# Nanobody variants against a bacterial Ap4A hydrolase

The surface covered by this nanobody lay across two helical stretches and several neighbouring loops of diadenosine tetraphosphate (Ap4A) hydrolase from Pseudomonadota. It combined small nonpolar side chains and accessible backbone with a scattering of charged residues.

Target sequence: MSHGDFELDPRLATDSVFIADGPLSQVRLMDDRRYPWLVLVPRVAGVSEWLDLDGGQQRLLLAEINQAGALIRAQAGVEKLNIGALGNIVRQLHVHLVGRHAGDASWPGPVWGAGSAQRFDGEALAQEVERWRIALR

Starting nanobody sequence: QLQLVESGGGLVQPGGSLRLSCEASGFSVSNINNGWYRQAPGKQRELVAFITAGGIIAYADSVKGRFTISRDNAKNTVYLQMNSLRPEDTAIYYCAADFWEGFGFISYWGKGTPVTVSS

Predicted complex (target, then binder):
Amino acid sequence: MSHGDFELDPRLATDSVFIADGPLSQVRLMDDRRYPWLVLVPRVAGVSEWLDLDGGQQRLLLAEINQAGALIRAQAGVEKLNIGALGNIVRQLHVHLVGRHAGDASWPGPVWGAGSAQRFDGEALAQEVERWRIALR
Amino acid sequence: QLQLVESGGGLVQPGGSLRLSCEASGFSVSNINNGWYRQAPGKQRELVAFITAGGIIAYADSVKGRFTISRDNAKNTVYLQMNSLRPEDTAIYYCAADFWEGFGFISYWGKGTPVTVSS
């Protein structure tokens, strides 16, 4: 089974926008202006859990998490980073990185399943995607 | 009252330099993400450079190596140093600030400062 069989889950495609390719993963912006929120989706067919990746793939994913996490922590208003891989509904492996602050929409609770996404308008979304893209590469 | 005021635009010959300033009032530039955008006649507004509150800096490919964004917290001002200017850099340059607060993403824009690069 080759990486050429990888296909992004339709729900991830609907809820997020592509920013850039990392060494292992697509980096995507969650379309929810309530939080600075990136998702990493390893381009590996048939994986649903972190532990389904081999050791080399895990090292690549860790490096991607560190880079994206550092960028999120550098955003104005961010006091804390939340990192999670849930997958109870969307089973394709994807890792969330979310910037948090006291008083944000779901503080102190997790963002997953909390409230309704507040989407960017089209021009604002394009500007945000470009901003994240140039910072990541 | 939150406000961004750009200055430093003008007419310059190709190969010349300008320094744009963006003075903030009503908030500290150390607590925001700041960006410079530009819009040439008939084109969409495009990102030029930004600096996050945490000090991460990035540039659009078209200006990398020629433009430098910086921040002076004491003067509450963000700068864009523009060197080796080309006619295609001609545009109105806008300062923007953004941050996450409460339940959303908030952004502010200045009125813009025109830059013309012409021989």

All structures and binding effects described here were computed, and none was measured. Residues are numbered sequentially along each chain rather than by an antibody scheme. Each variant was built on and compared with the template, meaning the best design up to that point.

## 1. G54N

G54N, in CDR2, gave a far poorer predicted binder. In the template, binder Gly54 made a backbone-to-backbone hydrogen bond with target Ala74, but the variant could not be placed reliably on the target. Such a close approach may leave no room for a side chain, or may need a backbone shape that glycine adopts most easily.

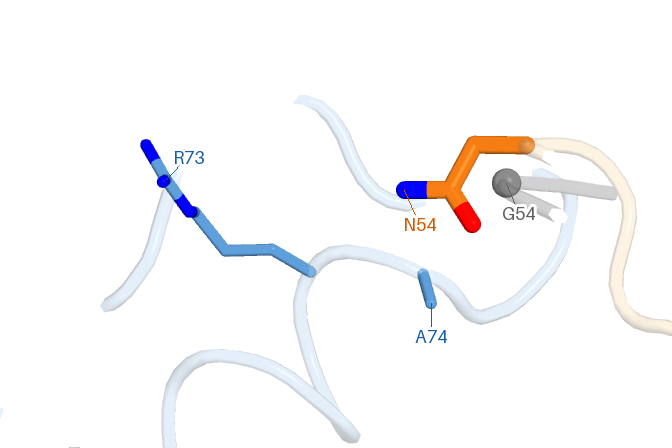
G54N beside target Arg73 and Ala74, with the old side chain in gray, the new one in orange and target residues in blue. Each close-up shows one of several predicted models, with close polar atoms joined by dashes; a bond that most other predictions lack is treated as absent in the text.

## 2. W100Y

The CDR3 edit W100Y left predicted binding about the same and was not kept. Binder Trp100 had rested against target Tyr35, Pro36 and Gln75 and hydrogen-bonded to the backbones of Arg33 and Ala76. Tyrosine lacked those bonds but lay against target Arg34, Tyr35 and Pro36, suggesting that either aromatic ring could cover this loop. Elsewhere, binder Asp98 moved away from the like-charged target Glu128, and binder Phe105 lost some packing.

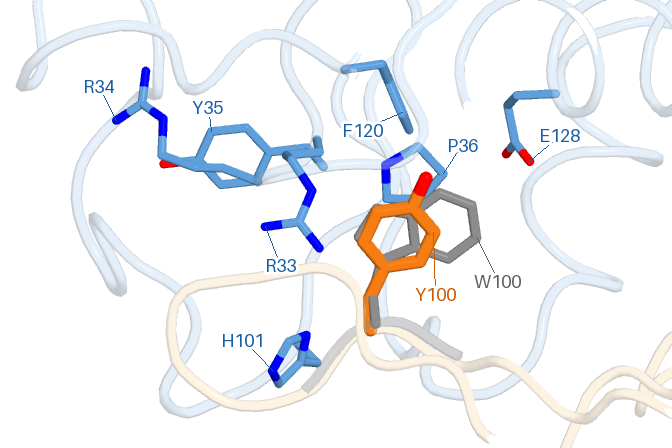
W100Y with target residues including Arg33, Arg34, Tyr35 and Pro36.

## 3. G104Y

With G104Y in CDR3, the variant underperformed by a wide margin in silico. Binder Gly104 had only grazed target Arg33 and Arg34, and no dependable complex emerged with tyrosine. The ring may have crowded those arginines or disturbed the shape of CDR3.

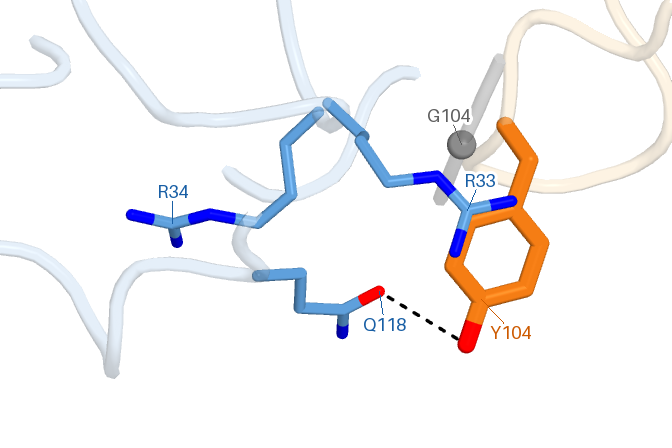
G104Y near target Arg33, Arg34 and Gln118.

## 4. T52N

The CDR2 variant T52N was a much poorer predicted binder. Binder Thr52 had hydrogen-bonded to the backbone of target Ala74 while fitting against Ala74 and Gln75. Asparagine can also form hydrogen bonds, but it has a different reach and lacks threonine's methyl group. That mismatch was a plausible cause, although the variant's position was too uncertain to confirm it.

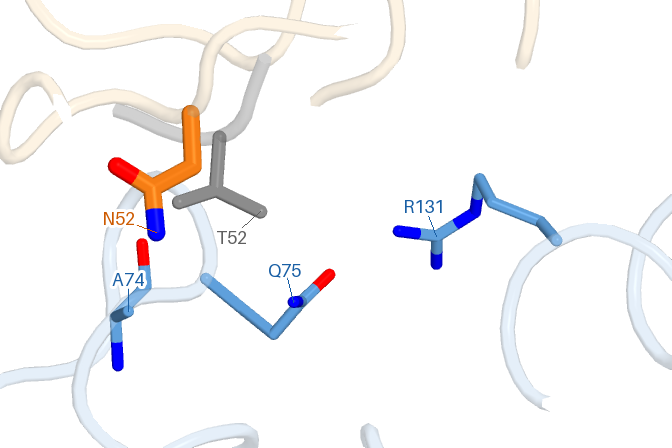
T52N with target Ala74, Gln75 and Arg131.

## 5. G104D

G104D strongly underperformed the template in silico. An acid might have complemented target Arg33 and Arg34, which binder Gly104 lightly touched, yet the model settled on no trustworthy arrangement. Since aspartate and tyrosine both fared badly, the likely requirement was glycine's small size or backbone freedom.

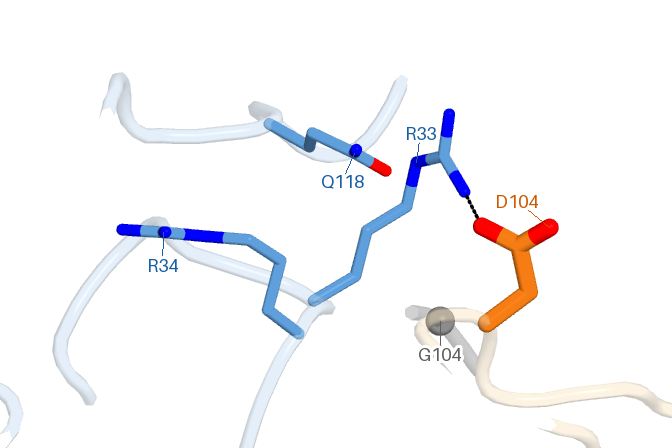
G104D near target Arg33, Arg34 and Gln118.

## 6. F99R

F99R, in CDR3, produced a far better predicted binder and became the template. Binder Arg99 leaned on target Ala76, as phenylalanine had. The neighbouring Asp98 lost both its unfavourable approach to target Glu128 and its salt bridge to target Arg131, while binder Phe105 stopped packing against target Arg33. Arginine can pack through its aliphatic stem while leaving its charge in water, which may have suited this spot. The contacts alone did not explain so large a gain.

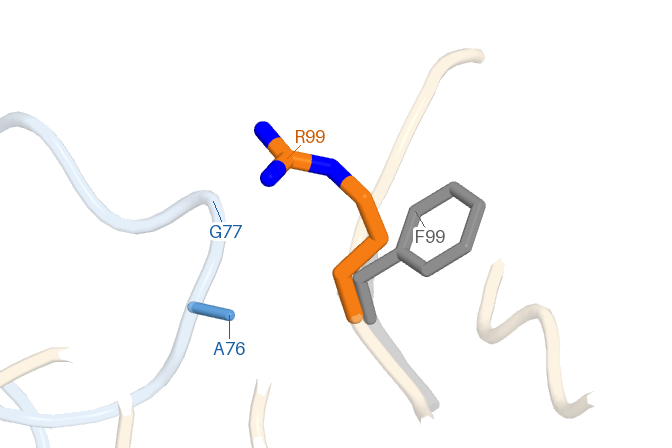
F99R beside target Ala76 and Gly77.

## 7. N33L

Adding N33L in CDR1 made a far poorer predicted binder than the new template. Binder Asn33 had nestled against target Gln75 and Ala76, hydrogen-bonding to the former and to the backbone of the latter. Leucine is similar in size, but its side chain can form neither bond, which probably explains why no credible binding geometry was found.

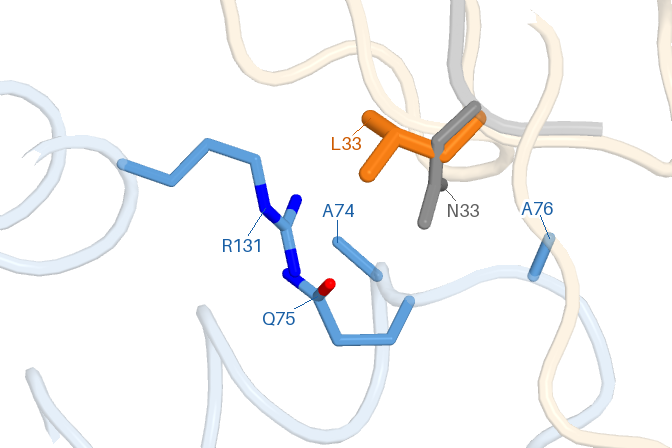
N33L with target Ala74, Gln75, Ala76 and Arg131.

## 8. A53V/W100Q

The double edit A53V/W100Q underperformed heavily in silico. In CDR2, binder Ala53 had shared a backbone hydrogen bond with target Ala74 and touched Ala76. Binder Trp100 had covered target Arg34, Tyr35 and Pro36, with a backbone bond to Ala76. The variant's placement was unreliable. Branched valine may have crowded the target, glutamine may have given up needed aromatic surface, or both, so neither edit could be blamed alone.

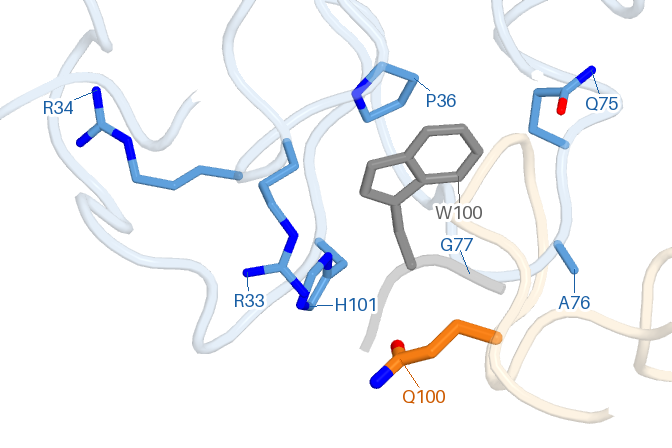
W100Q, with the variant laid onto the earlier design's pose, near target residues including Arg34, Pro36, Gln75 and Ala76.

## 9. G102W

A much poorer predicted binder resulted from G102W in CDR3. The backbone of binder Gly102 had hydrogen-bonded to target His101, whereas tryptophan merely brushed His101, Gly103, Asp104 and Ala105. Binder Phe103 also lost its hold on target Asp104 and Ala105, and binder Asp98 again approached target Glu128. The added bulk apparently displaced this part of CDR3 from the target loop.

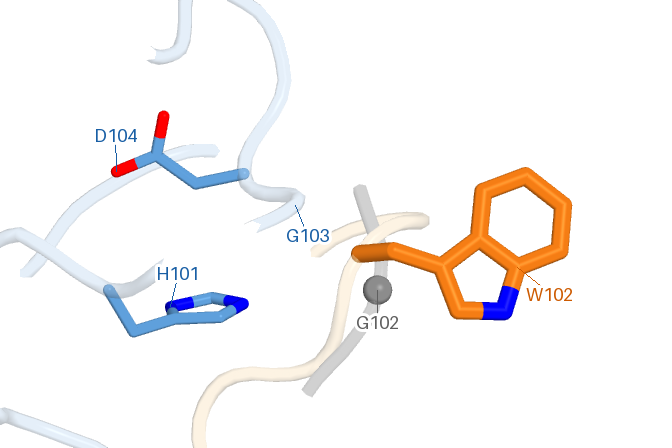
G102W beside target His101, Gly103 and Asp104.

## 10. A58M

In silico, the CDR2 variant A58M greatly underperformed the template. Methionine met target Ile134 and Ala135 just as alanine had, but binder Phe50 lost contact with both, and framework Leu47 parted from target Glu130. Binder Asp98 regained its salt bridge to target Arg131 along with its repulsive approach to Glu128. The longer side chain seemed to act as a wedge, holding its neighbours off the helix.

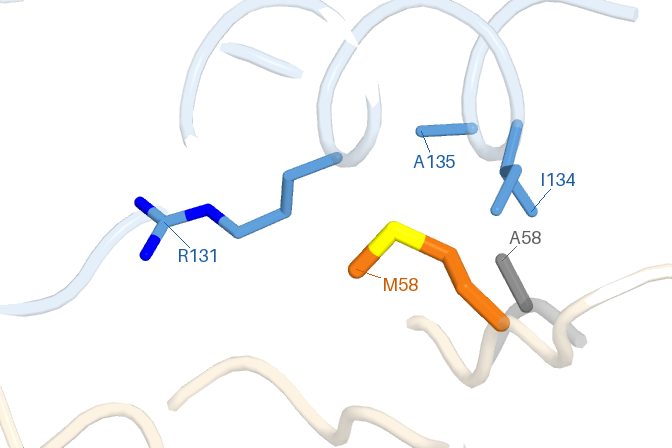
A58M with target Arg131, Ile134 and Ala135.

## 11. I32F/N33D

The CDR1 pair I32F/N33D outperformed the template in silico and was carried forward alongside F99R. Binder residue 32 only skimmed target Ala76 before and after. Asp33 preserved the packing against target Gln75 and Ala76 and the bond to the Ala76 backbone, but lost the bond to Gln75, which now hydrogen-bonded to binder Trp100.

Binder Thr52 and Arg99 gained packing against target Gln75 and Gly77, respectively, while binder Phe105 lost its hydrogen bonds to target Arg33 and its contact with Glu128. Unlike leucine, aspartate kept a short polar group at position 33, and its charge may have suited nearby target Arg131. Neither edit was tried alone, so the gain belonged to the pair.

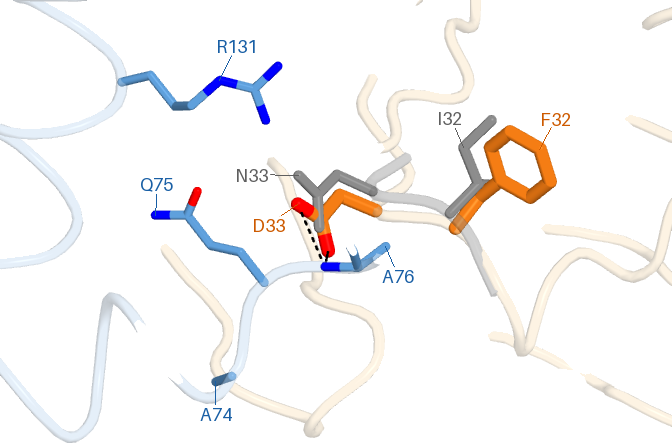
I32F/N33D with target Ala74, Gln75, Ala76 and Arg131.

## 12. G55D

G55D, in CDR2, performed about level with the template in silico and was not adopted. Neither glycine nor aspartate made a lasting target contact. In contrast to its neighbour at 54, this binder position appeared to have room for a side chain.

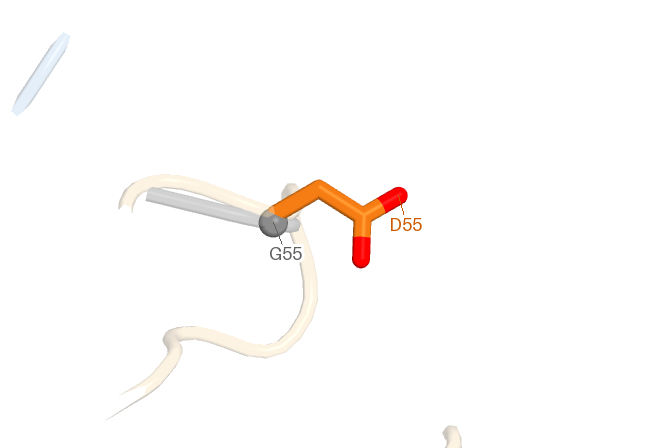
G55D, with no target residue close enough to be drawn.

## 13. F105L

The CDR3 variant F105L was a better predicted binder and took over as the template. Binder Phe105 had by then been resting on target Arg131, whereas leucine made only glancing contact with target Arg33 and Glu128. No new packing accounted for the gain. Removing the ring may have eased the fit of CDR3 or freed Arg131 for other partners.

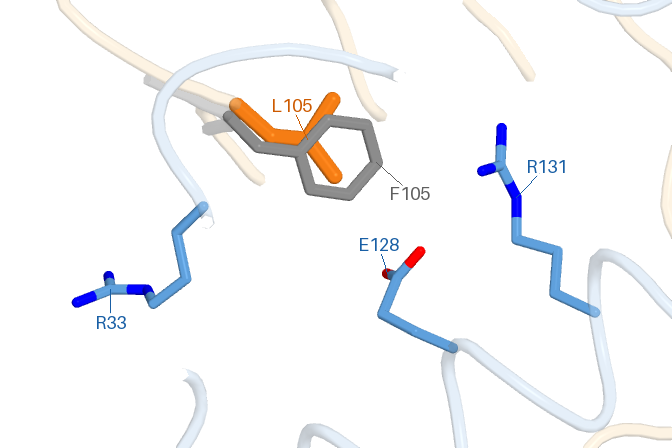
F105L near target Arg33, Glu128 and Arg131.

## 14. E101Y

Predicted binding was essentially unchanged by E101Y in CDR3, so the template stood. Glutamate and tyrosine each scarcely reached target His101, suggesting that this side chain contributed little to the interface.

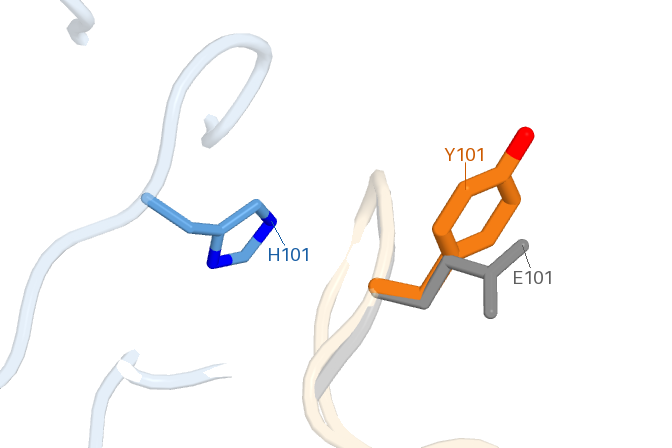
E101Y beside target His101.

## 15. F103N

F103N, also in CDR3, roughly matched the template in silico and was set aside. Binder Phe103 had lain against target Asp104 and Ala105, and asparagine retained only the Ala105 contact. The aromatic ring therefore seemed dispensable.

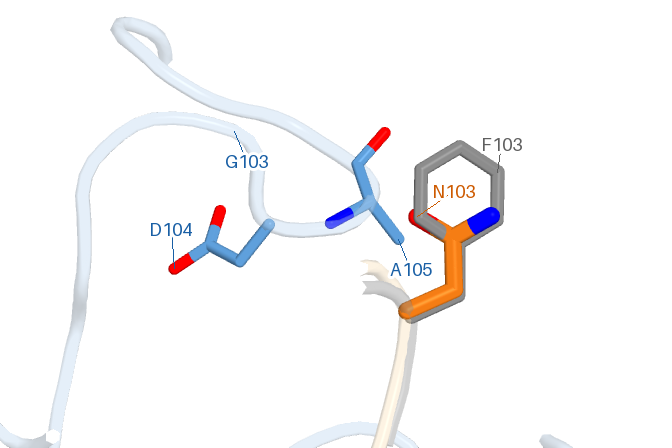
F103N with target Gly103, Asp104 and Ala105.

## The final design

The highest-ranked design carried I32F/N33D/F99R/F105L and was a far better predicted binder than the start.

Final nanobody sequence: QLQLVESGGGLVQPGGSLRLSCEASGFSVSNFDNGWYRQAPGKQRELVAFITAGGIIAYADSVKGRFTISRDNAKNTVYLQMNSLRPEDTAIYYCAADRWEGFGLISYWGKGTPVTVSS

Its interface was modelled with confidence. Binder Asp33 formed a salt bridge with target Arg131, and the nanobody framework added salt bridges from Asp61 to target Arg133 and Arg137, although binder Lys64 sat near the like-charged Arg137.

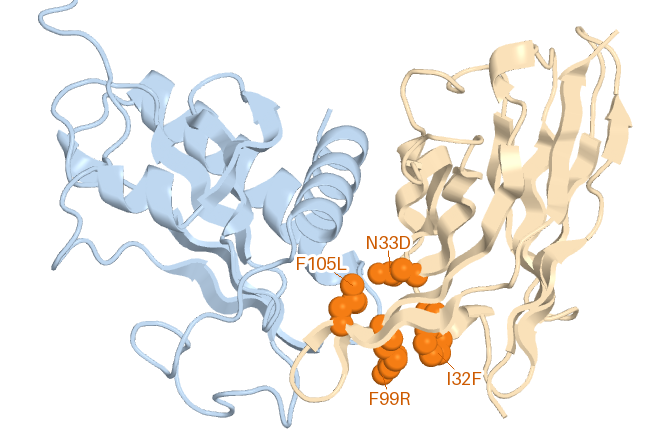
The whole final complex, with the target in pale blue, the binder in pale orange and side chains that differ from the start as orange spheres.

## What this target wants from a binder

The predictions favour a close fit to target residues Ala74 through Gly77. On the binder, that means a short polar side chain at 33, threonine at 52, glycine at 54 and arginine rather than phenylalanine at 99. Asp33 was favoured in combination with Phe32. An aromatic residue at 100, either tryptophan or tyrosine, covers target Tyr35 and Pro36. A small residue at 58 appears to let binder Phe50 reach target Ile134 and Ala135, and leucine is preferred to phenylalanine at 105.

The predictions disfavour replacing binder glycines 54, 102 and 104, lengthening residue 58, or placing leucine at 33 or asparagine at 52. The A53V/W100Q combination is also best avoided. Binder positions 55, 101 and 103 each tolerated the one substitution tried, making them the likeliest places to vary without losing predicted binding.